# Tuning a helical minibinder against an EthD domain

The starting design is a 65-residue minibinder that lays two helices against an EthD domain-containing protein from Massarineae.

Target: MVQALICLFSKRDDISFREFRDAMENRFVPLLEKLTGPLFPLTYTRRYIAQDGNDRERHRSGPLGLPSLVVGEADSITWDALVESTFEDDLHLQQFMAFINESEAAEELMECETSFSDSSKLRIIVMENNVSVNKTRGLKTWA

Starting binder: MSLEEIAEYFGLRFARFQDYFRFLARLGREGRLSPEQIADLPDRKARFVERQARRFRRAVRRARR

Here is the predicted structure of the unmutated complex.
């Protein structure tokens, strides 16, 4: 049974969205991989709300000025990145959570996190097993 | 780090751990933890608190230097 966590990260006000994304990808994720080692999630998927990288304010406008919110008001979304972590089983999830919250590594991880994220707004959410409908018609691989 | 920044950081660290420990307690009530895991929860919490207290005192001493 696949287990998942969703983490919602919010950018600090004093940096740009590019700086936020770069810190997550180039500092936080490598640090998490290094510290957790064999406890690292099976997948660690980052999705960033579309936003001009040079902005410091949440305009919720993607490239070419198009709104990134199709439905809803911009000020109702206070996070900037959604991260999904998936795990082999409940034990893997529990060991990972215990490690990142209780071990000495937790301190190093939170110091990195606070350097680019508003840690007071962090949300960590346990998710049910994912369900999906896939459309794979037309995929060709007979090369 | 200023004394104000130190207080803010450790406040956030402790608040996050309280949320996490509350989550663990719920797992225990739902039968998702073994008896050994449940019995160990008070000690795990105590070790966290003790470590943060030492780290906080160290940070304050460095800031006042």
């Amino acid at each position: 049974m696949v287990q998942a966590l969703i983490c919602l990260f919010s950018k600090r006000d004093d940096i740009s969205f590019r700086e936020f994304r770069d810190a997550m990808e180039n500092r936080f994720v490598p640090l998490l991989e290094k510290l957790t080692g064999p406890l690292f999630p099976l997948t660690y998927t980052r999705r960033y709300i579309a936003q001009d990288g040079n902005d410091r304010e949440r305009h919720r406008s993607g490239p070419l000025g198009l709104p990134s919110l199709v439905v809803g008001e911009a000020d109702s979304i206070t996070w900037d990145a959604l991260v999904e972590s998936t795990f082999e089983d409940d034990l893997h999830l529990q060991q990972f959570m215990a490690f990142i919250n209780e071990s000495e590594a937790a301190e190093e991880l939170m110091e990195c996190e606070t350097s680019f994220s508003d840690s007071s707004k962090l949300r960590i959410i346990v998710m049910e097993n994912n369900v999906s409908v896939n459309k794979t018609r037309g995929l060709k691989t007979w090369a | 780090m200023s004394l104000e920044e130190i207080a803010e950081y450790f406040g956030l660290r402790f608040a996050r751990f309280q949320d996490y420990f509350r989550f663990l307690a719920r797992l225990g009530r739902e039968g998702r933890l073994s008896p050994e895991q449940i019995a160990d929860l008070p000690d795990r919490k105590a070790r966290f608190v003790e470590r943060q207290a030492r780290r906080f005192r160290r940070a304050v001493r460095r800031a006042r230097r």

Binder helix 1 rests Tyr9, Arg13 and Arg16 on the target's Met110, Leu12 on Ser120, Tyr20 on Met97, Asn101 and Glu102, and Phe23 on Val126. Arg32, in the connecting loop, pairs with the target's Asp90. Helix 2 offers Arg44, Arg51 and Arg55 to the target's Glu102, Glu107 and Glu111. Throughout, positions up to 65 are the binder's and higher numbers are the target's.

All structures here are predicted, and each effect comes from a model's scoring of the interface, not from measurement.

## Helix 1 and the arginines

Problem: What does Leu12Glu + Arg13Leu + Ala15Arg + Tyr20Phe do to helix 1?

Solution: The variant scores far below the starting design, and the model cannot place it reliably. Tyr20 had hydrogen-bonded to Glu102, which phenylalanine cannot do, and Leu12 trades a greasy side chain for a charge. Either could contribute.

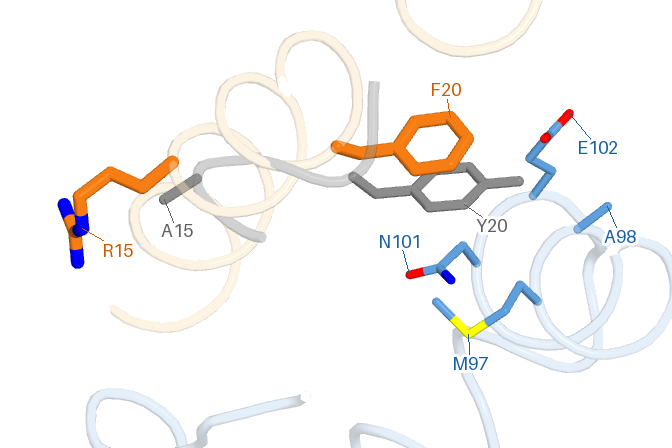
Tyr20Phe and Ala15Arg overlaid on the earlier pose near Met97, Asn101 and Glu102, with old side chains gray, new ones orange and target residues blue. Throughout, dashed lines are the polar contacts of just the one model drawn; the text goes by what most predictions agree on, which may be fewer bonds.

Problem: How does Arg13His + Arg16Ala + Arg44His + Arg55Gln fare?

Solution: It underperforms badly in silico, with no dependable binding mode. Arg16, Arg44 and Arg55 had formed salt bridges to target glutamates, so stripping positive charge from this acidic site is a likely cause.

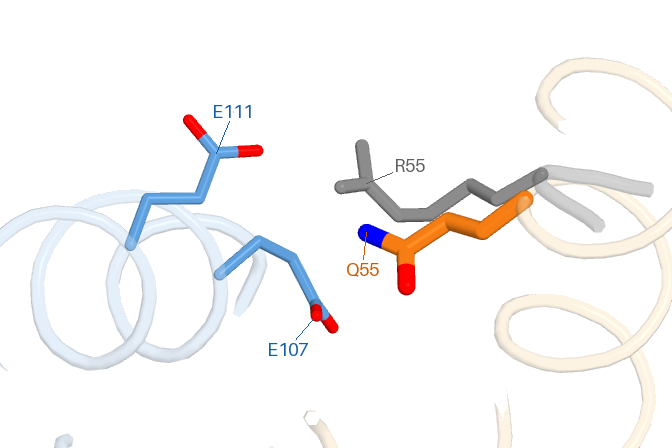
Arg55Gln overlaid on the earlier pose beside Glu107 and Glu111.

Problem: What follows from Leu12Ser + Arg16Ala + Gln37Met + Arg44Ser?

Solution: The modelled interaction gets much weaker, and the placement is uncertain. Alanine and serine cannot reproduce the salt bridges to Glu113 and Glu102, while methionine is a poor substitute for Gln37's hydrogen bond to Gln94.

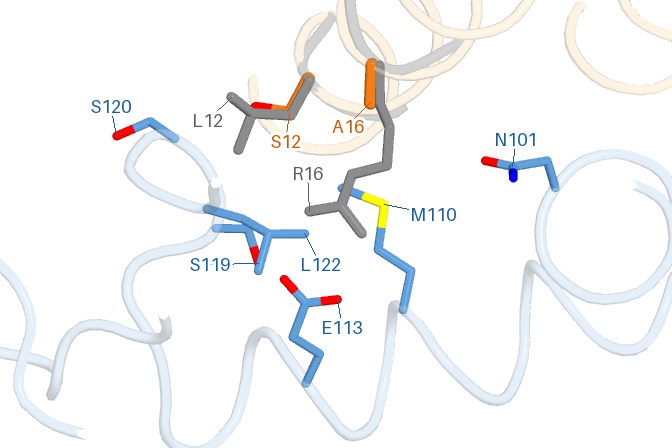
Arg16Ala and Leu12Ser overlaid on the earlier pose near Met110, Glu113, Ser119 and Ser120.

Problem: What about Arg13Val + Arg16Lys + Arg32Lys + Leu33Lys?

Solution: This set is expected to hurt greatly, and no trustworthy complex emerges. Lysine keeps the charge that served Glu113 and Asp90 but lacks arginine's broad hydrogen-bonding group. Charge alone may be insufficient, though the other replacements cloud that reading.

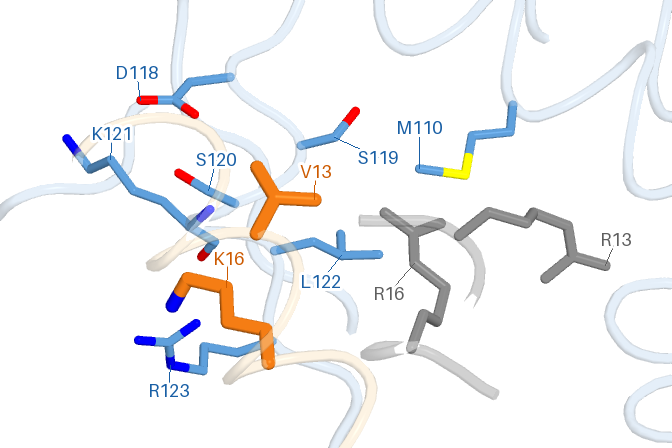
Arg16Lys and Arg13Val overlaid on the earlier pose near Met110, Ser119 and Ser120.

Problem: Where does Arg13Lys + Arg16Ala + Leu24Tyr + Arg55Tyr land?

Solution: It scores far below the running best, still the starting design, and fails to dock convincingly. Arg16's link to Glu113 is again removed, along with the charge facing Glu107 and Glu111. Leu24, which only grazed Glu102, also grows bulkier.

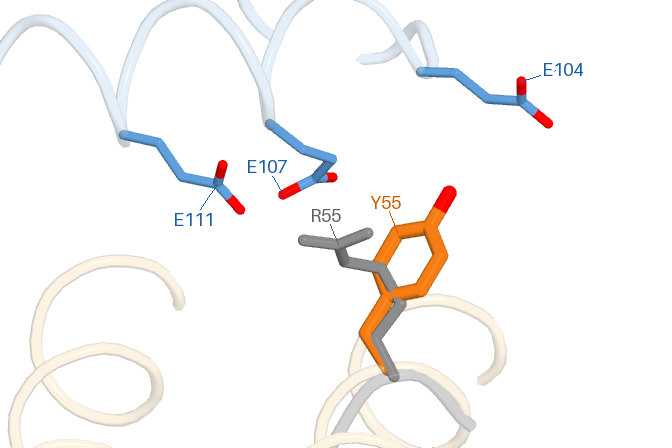
Arg55Tyr overlaid on the earlier pose beside Glu104, Glu107 and Glu111.

## Position 23 and helix 2

Problem: What is the effect of Phe23Trp + Arg32Lys + Phe48Gln + Gln52Asp?

Solution: The modelled interaction weakens sharply. Trp23 reaches Met97 as well as Val126, and Gln48 hydrogen-bonds to the Asn101 backbone. However, Lys32 loses the Asp90 salt bridge, Asp52 loses the hydrogen bond to Glu107, and Tyr20 lets go of Glu102. These losses probably outweigh the gains.

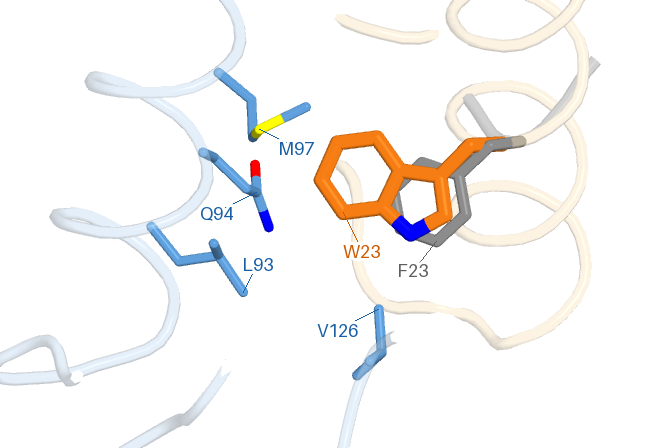
Phe23Trp with Leu93, Gln94, Met97 and Val126.

Problem: How does Phe23Tyr + Arg55His compare?

Solution: It scores about level with the running best, which stays in place. Tyr23 touches Val126 just as phenylalanine did. His55 still leans on Glu107 but gives up the salt bridges there and at Glu111, suggesting that Arg55's charge is dispensable.

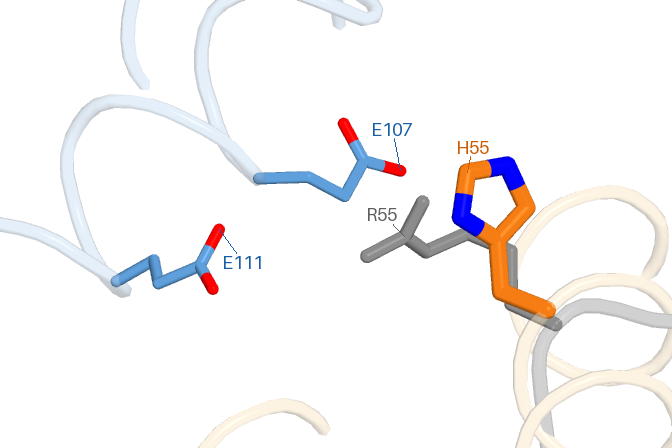
Arg55His beside Glu107 and Glu111.

## Around positions 12 and 20

Problem: What happens with Tyr9Phe + Leu12Glu + Arg13Leu + Tyr20Phe?

Solution: The variant underperforms by a wide margin in silico. Phe9 and Leu13 spread over the target helix around Glu107 and Met110. Meanwhile, Glu12 trades contact with Ser120 for a hydrogen bond to Ser119, Phe20 loses the hydrogen bonds to Ala98 and Glu102, and Arg51's salt bridge to Glu107 disappears. The lost polar contacts may be the larger effect.

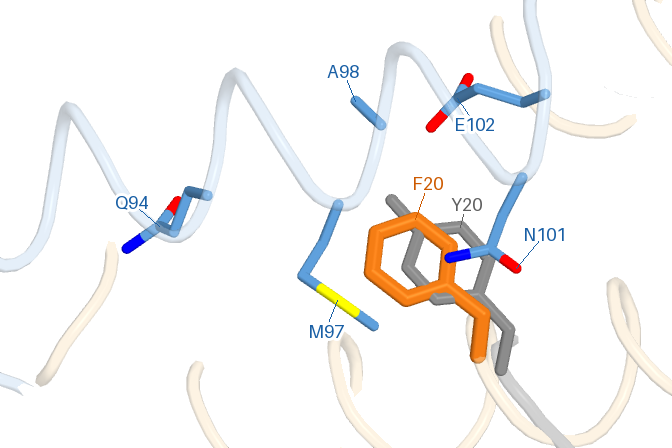
Tyr20Phe with Met97, Ala98, Asn101 and Glu102.

Problem: And Leu12Ser + Tyr20Phe + Arg44Lys + Arg51Glu?

Solution: A large loss in modelled strength follows. Lys44 preserves the Glu102 salt bridge, but Ser12 only brushes Met110 and Phe20 sits in place without hydrogen bonds. Glu51 abandons Arg51's contacts with Glu102, Ser103, Glu104 and Glu107, plausibly repelled by that acidic stretch.

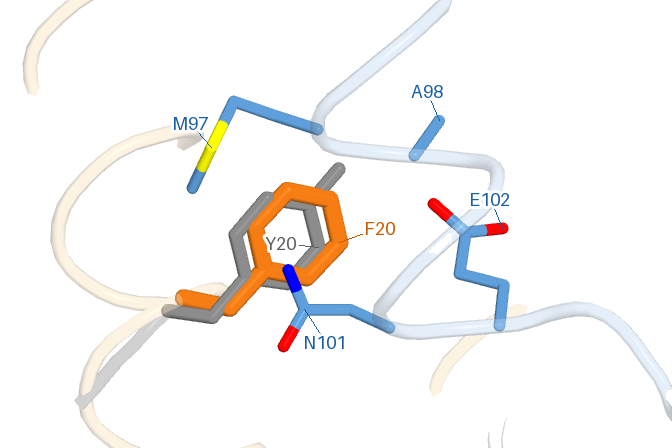
Tyr20Phe against Met97, Ala98, Asn101 and Glu102.

## The N-terminus and helix 1

Problem: What does Met1Arg + Phe23Trp bring?

Solution: It outperforms the starting design in silico and becomes the running best. Met1 had no lasting contact, whereas Arg1 forms a salt bridge with Glu111. Trp23's larger ring adds Met97 to the Val126 contact. Both suit their surroundings, and their contributions cannot be separated.

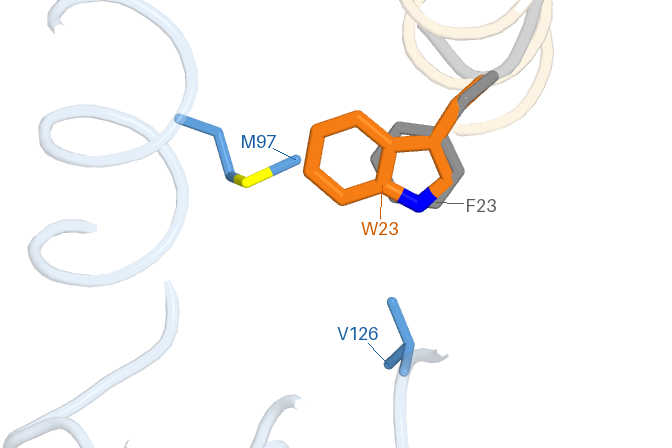
Phe23Trp with Met97 and Val126.

Problem: From this base, how does Arg1Lys + Leu12Trp + Arg16Leu + Trp23Met do?

Solution: It scores below the running best. Trp12 covers Met110, Thr114 and Ser119, but Lys1 drops the Glu111 salt bridge and Leu16 the one to Glu113. Met23 only skims Met97. Extra bulk at position 12 apparently cannot repay those losses.

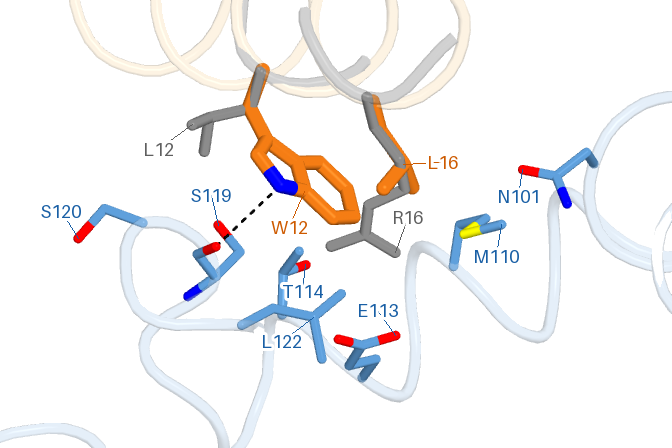
Leu12Trp and Arg16Leu near Met110, Glu113, Thr114 and Ser119.

Problem: What comes of Tyr9Phe + Arg13Leu + Phe17Gly + Phe48Asn?

Solution: The modelled interaction gets stronger, and all four replacements carry forward. Phe9 touches Glu111 as well as Met110. Leu13 gives up Arg13's bonds to the Asn101 backbone and Glu107 but nestles against Ala106, Glu107 and Met110. Asn48 now supplies a hydrogen bond to that backbone, where Phe48 had hardly reached. Gly17 removes a marginally engaged ring, and Phe21 comes to rest on Glu102.

Tyr9Phe + Arg13Leu also appeared in a much weaker variant, so its companions there, Leu12Glu + Tyr20Phe, now look the likelier culprits, although the backgrounds differ.

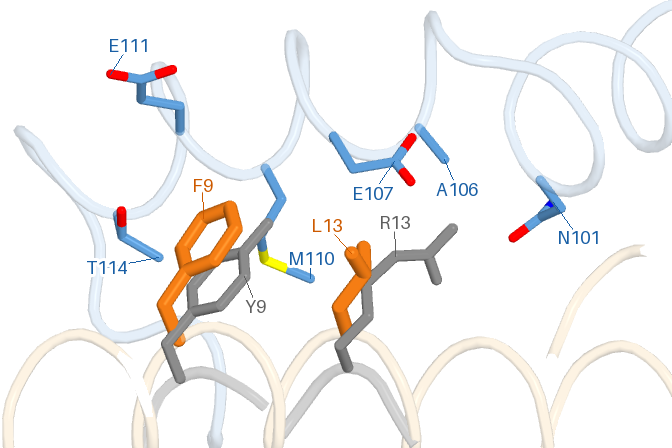
Arg13Leu and Tyr9Phe with Ala106, Glu107, Met110 and Glu111.

## The surface around the target's Glu102

Problem: How does Phe21Met + Leu27Glu + Leu33Val + Arg51Met perform?

Solution: It scores far below the new running best, with no credible placement. Methionine cannot match Arg51's hydrogen bonds to the Glu102 and Ser103 backbone or its salt bridge to Glu107. The variant also puts a charge where Leu27 lay against Gln94.

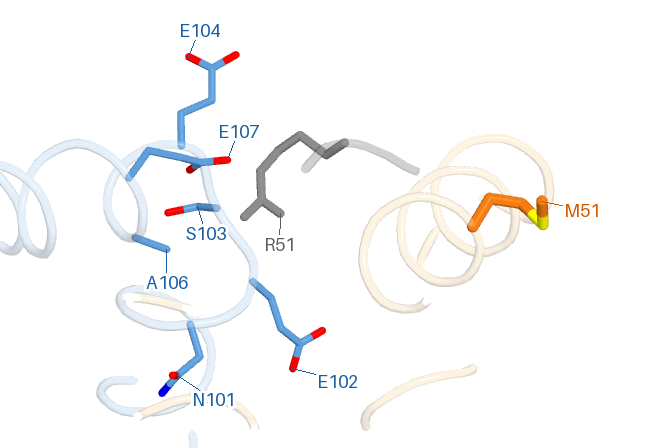
Arg51Met overlaid on the earlier pose near Glu102, Ser103 and Glu107.

Problem: What does the model make of Leu12Asp + Arg16His + Arg44Tyr + Arg51Gln?

Solution: These replacements are expected to hurt severely, and the binding mode is unresolved. The arginines that paired with Glu113, Glu102 and Glu107 are gone, and aspartate replaces a leucine that lay on Met110. Charge matching and nonpolar contact probably both suffer.

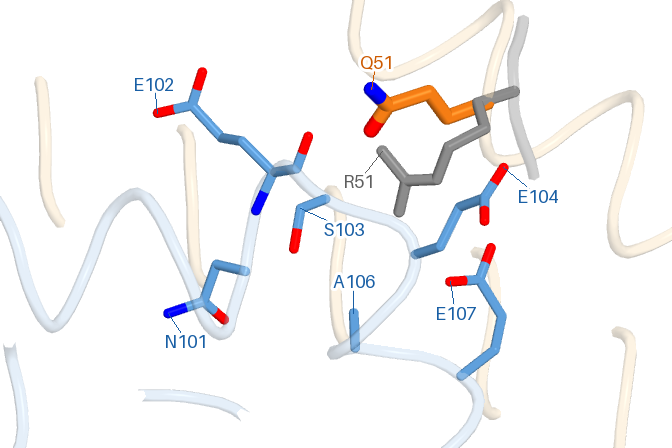
Arg51Gln overlaid on the earlier pose near Glu102, Ser103 and Glu107.

Problem: What results from Leu13Phe + Tyr20Phe + Phe21Leu + Arg32Glu?

Solution: The variant heavily underperforms in silico and finds no convincing fit. Tyr20's hydroxyl is again unavailable to Glu102, and an acid replaces the arginine that paired with Asp90, inviting repulsion. Phe13 may also crowd leucine's niche.

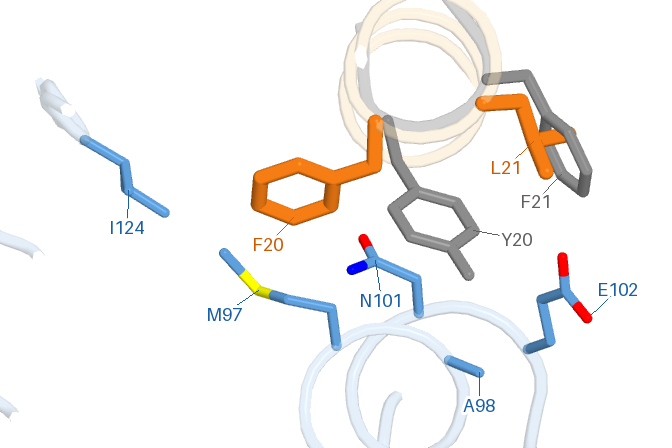
Tyr20Phe and Phe21Leu overlaid on the earlier pose near Met97, Asn101 and Glu102.

Problem: How about Arg16Leu + Phe21Trp + Arg32Lys + Arg51Ile?

Solution: The modelled interaction is much weaker, and the binder shifts position. Trp21 keeps the Glu102 contact and Leu16 stays on Met110, but the Glu113 and Asp90 salt bridges vanish and Ile51 disengages. Arg55 picks up Glu107, seemingly too little to compensate.

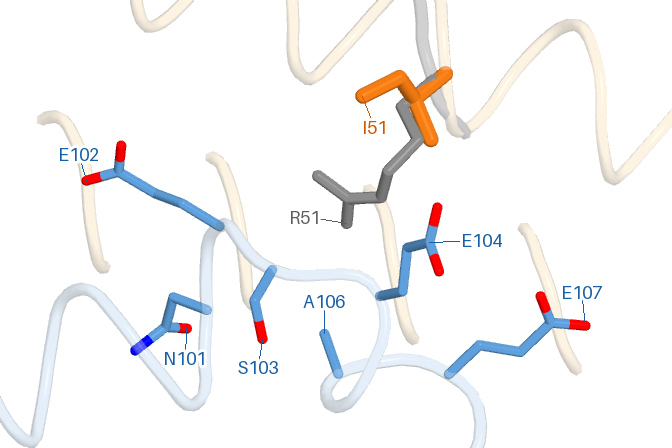
Arg51Ile near Glu102, Ser103, Glu104 and Glu107.

Problem: What does Arg44Leu + Arg51Glu do on helix 2?

Solution: It scores below the running best. Leu44 leaves Glu102, and Glu51 still touches Ser103 but loses the backbone hydrogen bonds and the Glu107 salt bridge. Tyr20 and Phe21 also release Glu102, hinting that these arginines help seat helix 1.

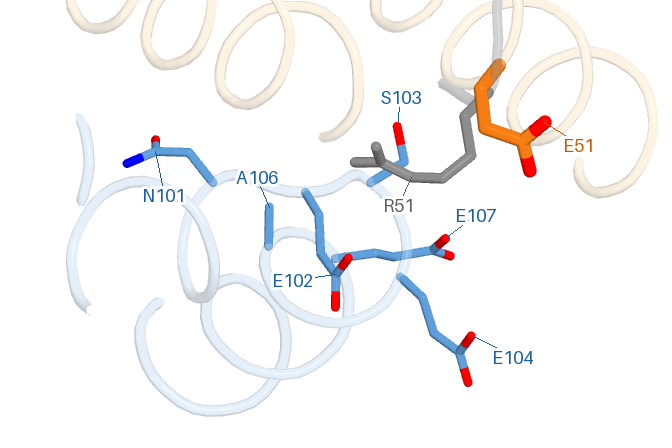
Arg51Glu near Glu102, Ser103, Glu104 and Glu107.

## The whole interface

The overall best design carries Met1Arg + Tyr9Phe + Arg13Leu + Phe17Gly + Phe23Trp + Phe48Asn. It scores far above the start, and its interface is predicted with confidence.

Final binder: RSLEEIAEFFGLLFARGQDYFRWLARLGREGRLSPEQIADLPDRKARNVERQARRFRRAVRRARR

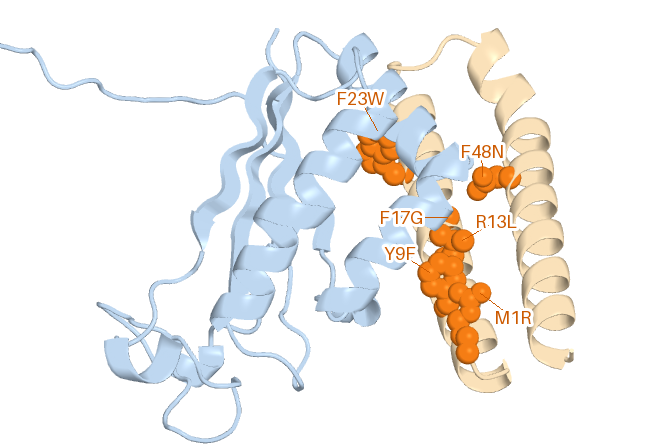
The final complex, with the target pale blue, the binder pale orange and side chains that differ from the start as orange spheres.

Since replacements came in groups, each position's role is an inference. The predictions favor nonpolar side chains around the target's Met110, here Phe9, Leu12 and Leu13. They favor a large ring at position 23, where tryptophan ends up against Leu93 and Met97, and tyrosine at 20, which both covers Met97 and hydrogen-bonds to Glu102.

Around those contacts, the predictions favor arginines facing the target's acids: Arg16 to Glu113, Arg32 to Asp90, Arg44 to Glu102 and Arg51 to Glu107. Arg51 also binds target backbone in the model, as does the small polar Asn48. Position 55 appears more forgiving, and Arg1's role is uncertain because its salt bridge is not among the final contacts.

They disfavor small polar or acidic residues at 12, phenylalanine at 20, acids at 32 or 51, and giving up arginine at 16, 32 or 51.